# Editing a minibinder against a putative lipoate-protein ligase from Lentisphaera

Target sequence: MDKFRPLLSENSDFLSEEPLGESVLEKDARPIRVWQPKHPVVVLGRSQKAHKEIHLDNTKADAIPVFKRMGGGGCVVLDEGCACVAIRYEREKELNIDRYLRHSSKAIQAFLYETYGLATEIRENYDLSYQGKKFLGASLYMPREWSVYSCVILLKNDSMEKILKYLTPPSKQPAYREDRKHEDFLSPLENHINFKIDDFINDLETFLYEKKWYLGPQDED

Starting binder: MKEYEFELPITDKITFEELDEAAENLAKILKDKSDDDDVDYVFYYYAYDASDNIIYFIFREKE

Backbone model:
């Protein structure tokens, strides 16, 4: 059928470890994981093409792995200057994508406000931003009886150097980006708050779990 | 293992039961359109892309 697209093997250098938060789908796993990536990697969204989003000569020269994740959305660089979040939700009867993505973005927003006093904004594509600059990108995928929210939180400016080296300007962008370069559109959280990464990771996971955000939006929401 | 995607723009309310039924029908169509009659396809998962407001059905070869 003309509307079926093969996920072509020209990206055959992709490693099989995506999504990096799949542990939330394992038997008896907790429905929330927050972690710091230990090694630099590039992750494509499900429908993206590597040659359009990535400076592949640079990733090859530096031996940087390229993964393709299950969720949609844009290409990201993960390294020790990031925090990653995965939240597993049980499906409801109806497809409620906006409700679950917005609920998840609100959970992170609430954590940042309650813990650091940082008032953030939810923008297009369920990004979180501060003063018009993005620090969090989100995606959703829905295996069998689950919905899985994933996000990447940009914590440290050290990550910006890799973003500039490995990512091309995005082939698609939200309107609020206004054609800004990566360095003008993205602003790591360390520009706005003080934290130790280990504390950020542990406190965010504790907050999400203890406040039971994994139960999803309630009927009134 | 080969994977295929099918795009569905989100325009109306839809249930997972309706999506799952569509996924089963699309898997049959994909088999009929494939050049390899010995390969079956199964629905794997849905992915969402907020930038286009599109849900993707992901299919993979059985085995």
């Amino acid at each position: 059928m003309d509307k079926f697209r093969p996920l072509l093997s020209e990206n055959s250098d992709f490693l099989s470890e995506e999504p990096l938060g799949e542990s939330v789908l394992e038997k008896d796993a907790r429905p929330i994981r927050v972690w710091q990536p230990k090694h630099p990697v590039v992750v494509l969204g499900r429908s993206q093409k590597a040659h359009k989003e990535i400076h592949l000569d640079n990733t090859k020269a530096d031996a940087i792995p390229v993964f393709k994740r299950m969720g949609g959305g844009g290409c990201v660089v993960l390294d020790e200057g990031c925090a990653c979040v995965a939240i597993r939700y049980e499906r409801e009867k109806e497809l409620n994508i906006d409700r679950y993505l917005r609920h998840s973005s609100k959970a992170i927003q609430a954590f940042l406000y309650e813990t650091y006093g940082l008032a953030t904004e939810i923008r297009e594509n369920y990004d979180l931003s501060y003063q018009g600059k993005k620090f969090l990108g989100a995606s959703l995928y829905m295996p069998r009886e689950w919905s899985v929210y994933s996000c990447v939180i940009l914590l440290k400016n050290d990550s910006m150097e890799k973003i500039l080296k490995y990512l091309t300007p995005p082939s698609k962008q939200p309107a609020y980006r206004e054609d800004r370069k990566h360095e003008d559109f993205l602003s790591p959280l360390e520009n706005h708050i003080n934290f130790k990464i280990d504390d950020f990771i542990n406190d965010l996971e504790t907050f999400l779990y203890e406040k039971k955000w994994y139960l999803g939006p309630q009927d009134e929401d | 293992m080969k994977e295929y995607e099918f795009e569905l723009p989100i325009t109306d309310k839809i249930t997972f039961e309706e999506l799952d039924e569509a996924a089963e029908n699309l898997a049959k169509i994909l088999k009929d359109k494939s050049d390899d009659d010995d390969v079956d396809y199964v629905f794997y998962y849905y992915a969402y892309d907020a930038s286009d407001n599109i849900i993707y059905f992901i299919f993979r070869e059985k085995e």

Every structure and outcome here is a computed prediction, not a laboratory measurement.

## Candidate 1: L26V/Y48L/A50W

In the starting binder, L26 rests on target F4 and A50 on target N125 and Y126. Binder Y48 lies against target I97 and L101 and forms backbone hydrogen bonds with G72 and L140.

Carrying these edits, the binder is predicted to bind worse than the current lead, which is the starting design. The pose shifts: V26 loses F4, L48 loses L101 and the L140 bond, and W50 spreads onto target L101, A138 and S139. Shorter side chains may leave gaps, but no edit is isolated.

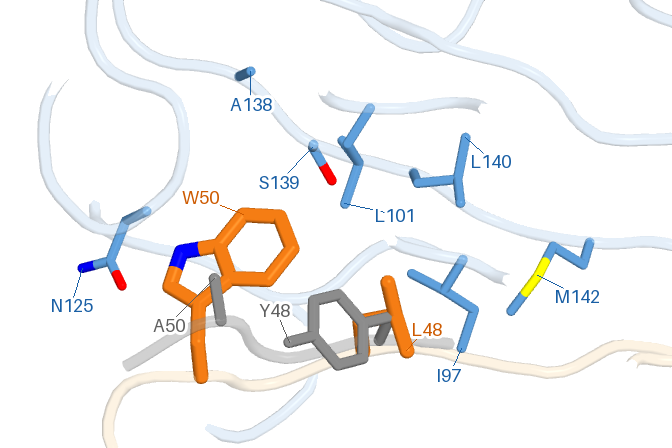
Y48L and A50W near target I97, L101, N125 and L140, with old side chains gray, new ones orange and target residues blue. Each close-up shows one of several predicted models, with close polar atoms joined by dashes; the text counts only contacts that most of the models share.

## Candidate 2: D49E

Binder D49, on the second strand, only grazes target G73.

With D49E installed, the binder is predicted to prove equivalent. The longer side chain hydrogen-bonds to the G73 backbone, perhaps gaining little over bonding to water. The edit is not kept.

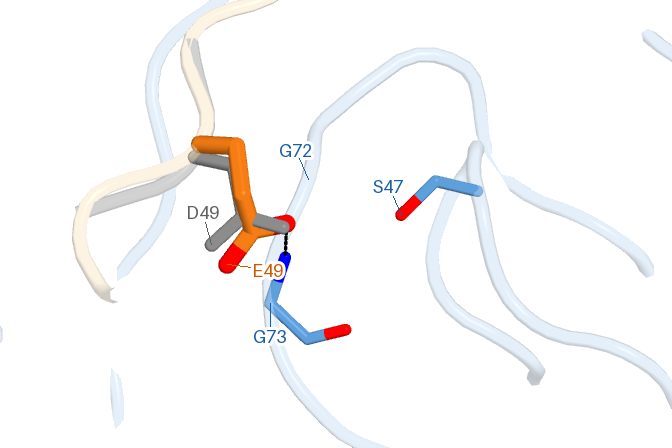
D49E beside target S47, G72 and G73.

## Candidate 3: E5D/F16N/D49Y

Binder E5 pairs with target R5 through backbone and charge, and touches L7 and S47. Helical F16 nestles among target R91, E94, L95 and M142, while D49 skims G73.

Predicted binding drops sharply. No reliable pose emerges, so the contacts cannot explain the loss.

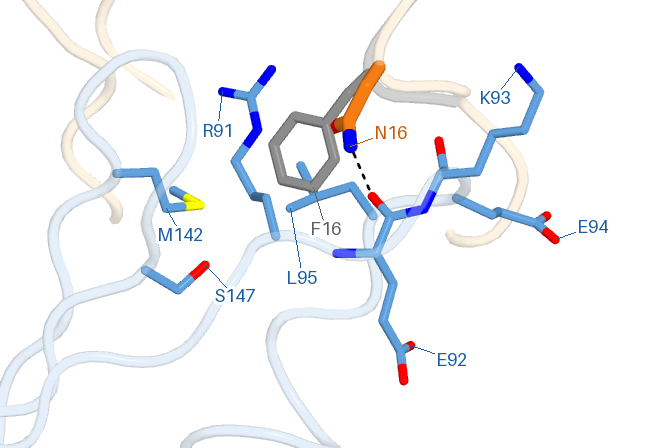
F16N with target R91, E94, L95 and M142.

## Candidate 4: K33A/Y46R/A50R

Binder K33 touches target M1, Y46 meets target M142 through backbone and side chain, and A50 sits by N125 and Y126.

In the model, this binder greatly underperforms the current lead. Its placement is uncertain. An arginine near target R91 could be repelled, though that is conjecture.

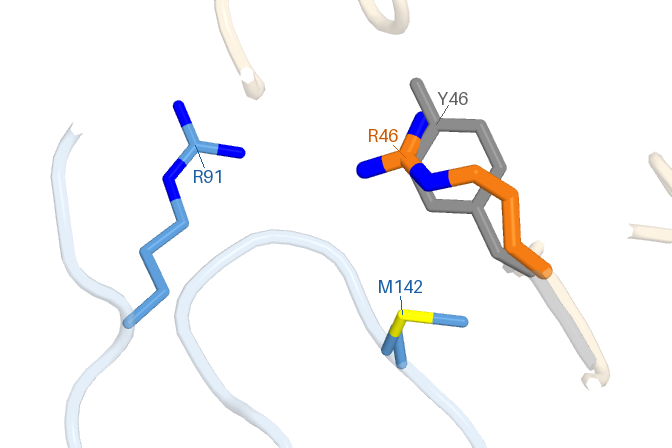
Y46R with target R91 and M142.

## Candidate 5: E3I/I14T/T15S

Binder E3 pairs with the backbone of target L7 and forms a salt bridge with R46. In the binder's loop, I14 bonds to the target L95 backbone and T15 touches K93.

These edits are expected to leave the complex about as strong. Most of those contacts fade, though T14 still touches L95. Binder E5 takes up a salt bridge with target R46, possibly compensating. The starting design remains the current lead.

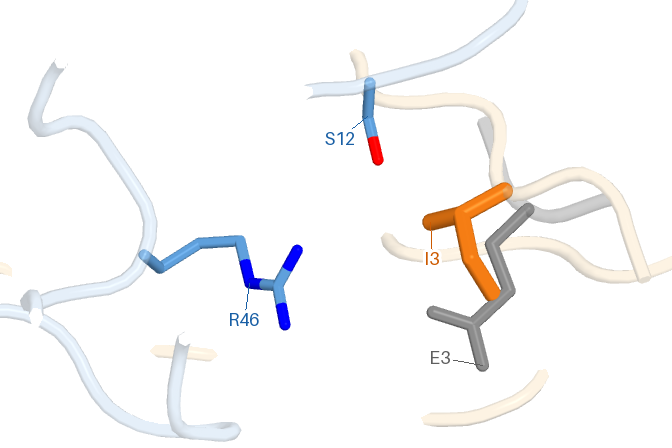
E3I near target S12 and R46, with the old binder laid onto the new pose.

## Candidate 6: E7D

Binder E7, on the first strand, forms a salt bridge with target R5.

Predicted affinity is maintained. D7 makes the same bridge, suggesting that either acid can reach. The edit is not kept.

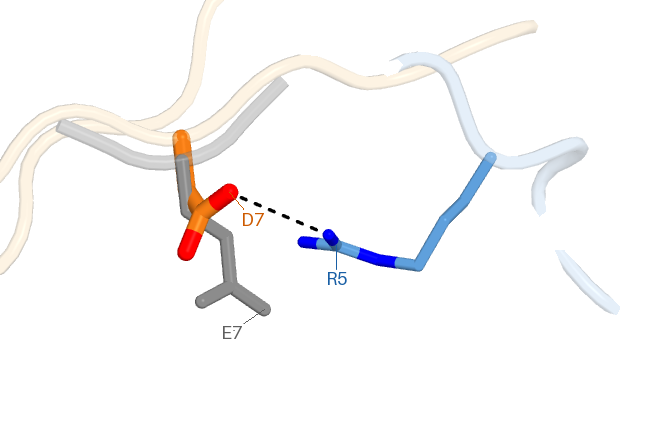
E7D beside target R5.

## Candidate 7: F6M/A50P/I58F

Binder F6 lies against target K3 and F4, A50 against N125 and Y126, and I58 against R46.

Carrying these edits, the binder is predicted to bind worse than the current lead. P50 and F58 retain their partners, while M6 has no lasting contact. Losing an aromatic ring beside target F4 is one plausible cost, although the other edits may contribute.

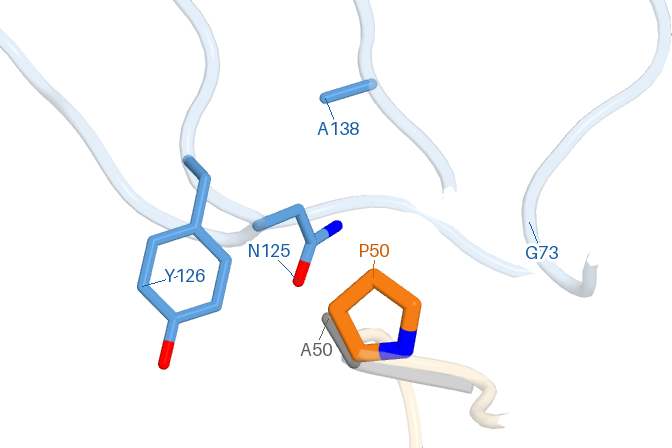
A50P with target G73, N125, Y126 and A138.

## Candidate 8: F16V/K33A/Y45I

Binder F16 contacts target R91, E94, L95 and M142, and K33 touches M1. Binder Y45 hydrogen-bonds to target R46 and the M70 backbone while lying against M70, Y141 and P143.

With these installed, the binder is expected to prove inferior. V16 gives up E94 and M142, and A33 still touches M1. I45 loses Y141 and the hydrogen bonds. Isoleucine lacks tyrosine's hydroxyl and broad ring, which may explain part of the decline.

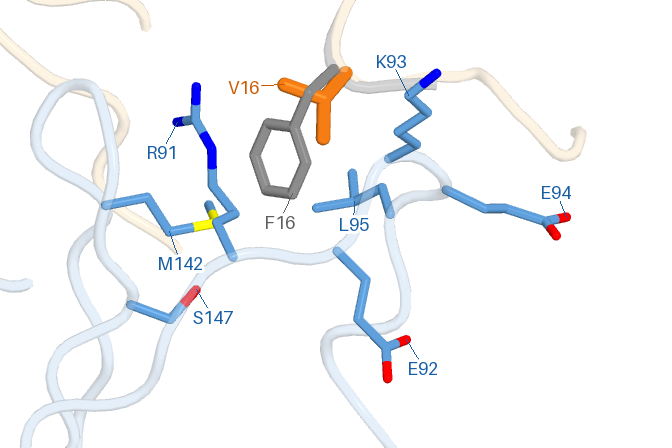
F16V among target R91, K93, L95 and M142.

## Candidate 9: D12P

Binder D12 sits in the loop before the helix, with no lasting target contact.

Predicted binding rises greatly, and this becomes the current lead. The pose shifts, and P12 settles against target I97 and D98 with backbone hydrogen bonds to both. Binder K13 reaches target N96 and D98, while I14 releases its bond to L95.

Proline restricts the backbone and probably holds the loop in a shape that fits the target helix. Removing a negative charge near D98 may also help.

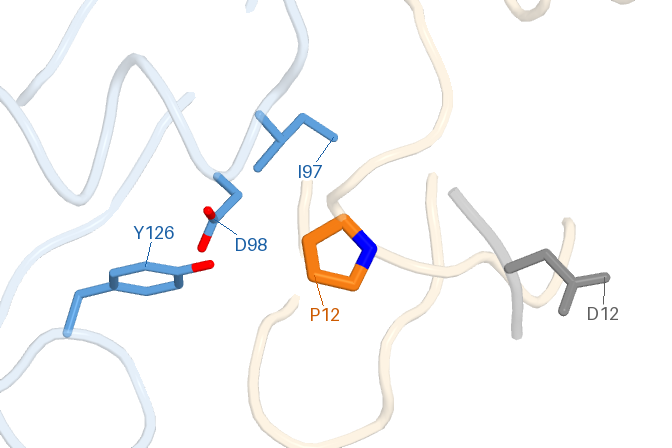
D12P with target I97, D98 and Y126, with the old binder laid onto the new pose.

## Candidate 10: I10W/P12Q/Y48V

Binder I10 brushes target I97, P12 holds I97 and D98, and Y48 covers I97 and L101.

In the model, this binder greatly underperforms the current lead. W10 gains contact with I97, but Q12 loses the backbone bonds and V48 no longer reaches L101. A looser loop and a smaller strand residue could both matter.

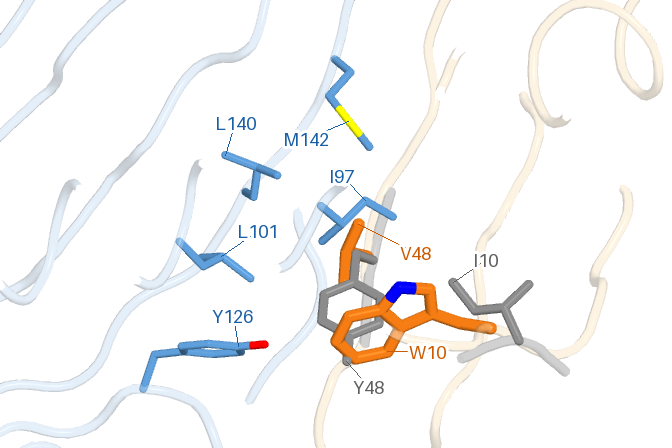
Y48V and I10W near target I97, L101, Y126 and L140.

## Candidate 11: I14H/Y48H/D49S

Binder I14 now only skims target L95, N96 and I97. Binder Y48 lies on I97 and L101, and D49 hydrogen-bonds to target S47 in this pose.

These edits are expected to weaken the complex greatly. H48 loses L101 and S49 loses S47. The pose shifts, with H14 bonding to the L95 backbone and binder P12 losing its hold on I97 and its bond to D98. The loop appears to have slipped toward its starting arrangement.

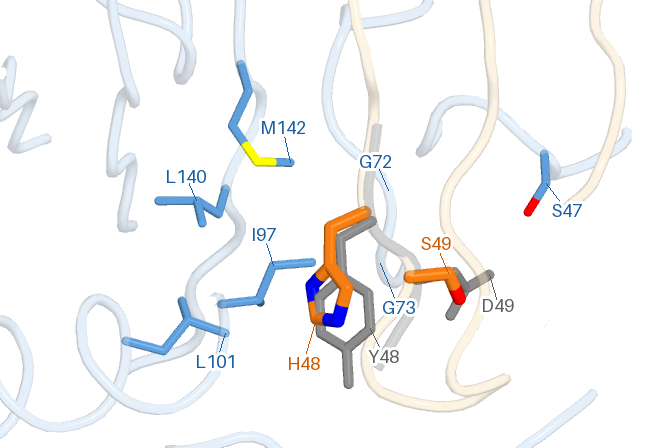
Y48H and D49S with target S47, G72, I97 and L101.

## Candidate 12: Y44I

Binder Y44, on the second strand, lightly touches target M70, P143 and R144.

Predicted affinity is maintained. I44 forms a backbone hydrogen bond with R144, but the ring appears dispensable at this peripheral position. The edit is not kept.

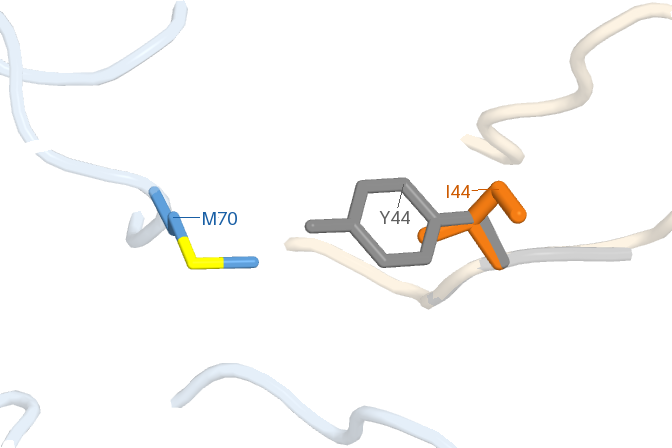
Y44I beside target M70.

## Candidate 13: S51E

Binder loop residue S51 grazes target N125 and K172.

Carrying S51E, the binder is predicted to bind like the current lead, which stays in place. E51 reaches target K172 and Q173 and hydrogen-bonds to the Q173 backbone. As with D49E, an added polar contact may merely replace one with water.

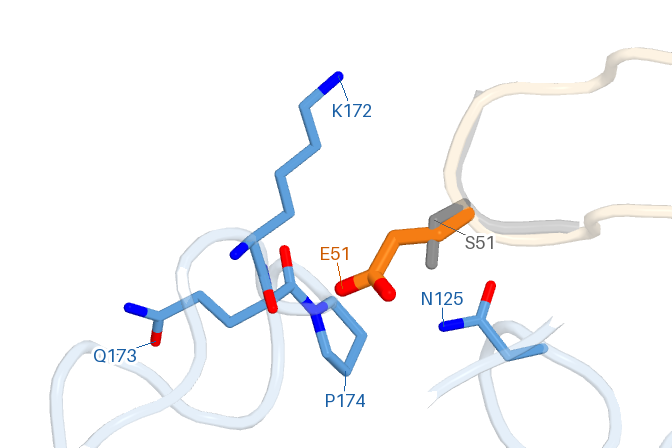
S51E with target N125, K172, Q173 and P174.

## Candidate 14: E5D/F43D/I55T

Binder E5 forms a salt bridge with target R46, F43 has no lasting target contact, and I55 brushes target I97 and M142.

With these installed, the binder is expected to prove far inferior. D5 keeps its bridge, D43 gains one with target R144, and T55 still grazes I97, so the contacts do not explain the loss. Replacing hydrophobic strand residues with polar ones might destabilize the binder itself.

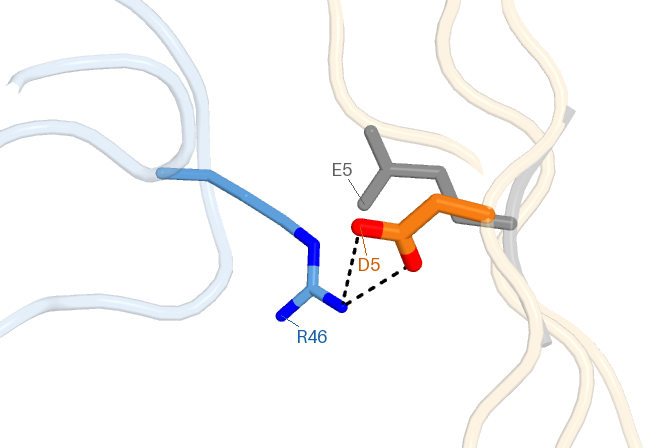
E5D beside target R46.

## Candidate 15: I14L

Binder I14 sits at the edge of target L95, N96 and I97, scarcely touching them.

Predicted binding drops sharply. L14 leans on L95 and bonds to its backbone, but binder P12 loses its I97 contacts and its bond to D98, as with H14. Isoleucine branches next to the backbone, which may support the loop shape that seats P12. Even an isomer can trade a valuable contact for a lesser one.

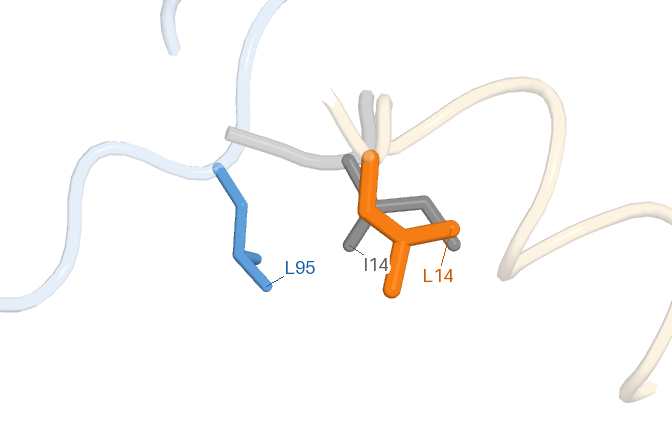
I14L beside target L95, with the old binder laid onto the new pose.

## Candidate 16: P12H/Y46W/S51D

Binder P12 grips target I97 and D98, Y46 pairs with M142, and S51 skims N125 and K172.

In the model, this binder underperforms the current lead. W46 retains M142 and D51 hydrogen-bonds to N125, but H12 disengages and binder K13 loses N96 and D98. Removing the proline is the likeliest cause, given its effect alone.

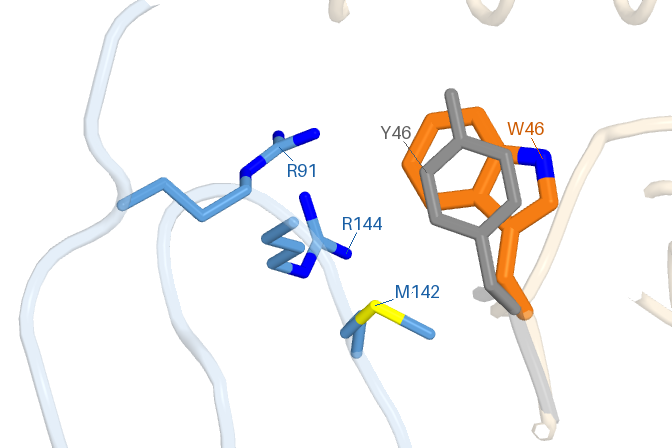
Y46W with target R91, M142 and R144.

## Candidate 17: F16V/K33A/Y46M

Binder F16 now contacts target R91, K93, L95 through I97, Y100 and M142. Binder K33 has no lasting partner, and Y46 pairs with target M142.

These edits are expected to strengthen the complex, and they are carried forward. V16 touches R91, E92 and K93 and keeps a backbone bond to L95. A33 meets M1, M46 retains M142, and binder K13 gains a salt bridge with target D98.

Smaller side chains may let the surfaces settle together. However, F16V/K33A also appeared in candidate 8, which fared worse with Y45I and without P12, so context seems to matter and no single edit earns the credit.

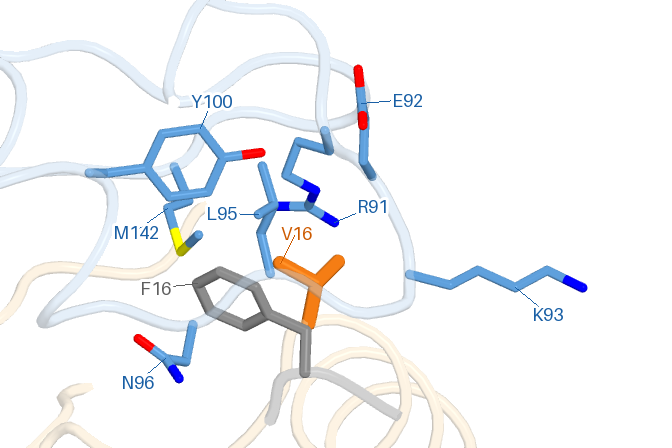
F16V among target R91, E92, K93, L95 and M142.

## The final design

The best design overall is candidate 17, carrying D12P/F16V/K33A/Y46M. It is predicted to bind far better than the start, with a confidently modelled interface.

Final binder: MKEYEFELPITPKITVEELDEAAENLAKILKDASDDDDVDYVFYYMAYDASDNIIYFIFREKE

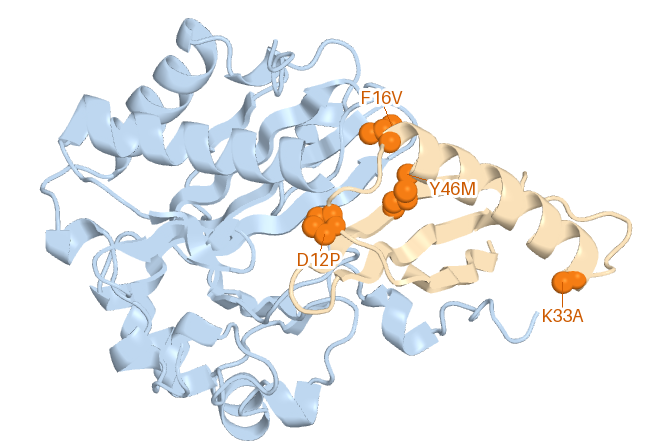
The final complex, with the target pale blue, the binder pale orange and side chains that differ from the start as orange spheres.

## What this target wants

The predictions most clearly favor a binder loop seated on target I97 and D98, with proline at 12, isoleucine at 14 to support it, and K13 facing D98.

Backbone pairing carries much of the rest: binder E3 and E5 with target L7 and R5, and binder positions 46 and 48 with target M142 and L140. Tyrosine or methionine suits 46. Y48 covers target I97 and L101, and Y45 bonds to target R46 while resting on M70 and P143. Candidates replacing either of these tyrosines fared worse, though always with other edits present.

Hydrophobic binder residues F6, L26, I29, L30 and F59 surround target F4, while acidic E5, D20 and D52 meet target R5 and R46, R91, and K172, respectively. Position 16 accommodates phenylalanine or, in the final context, valine.

The predictions argue against disturbing the P12 loop and, less firmly, against shrinking the residues around target F4 or making hydrophobic strand positions polar. Extra polar contacts from binder positions 49 and 51 bring no computed gain on their own.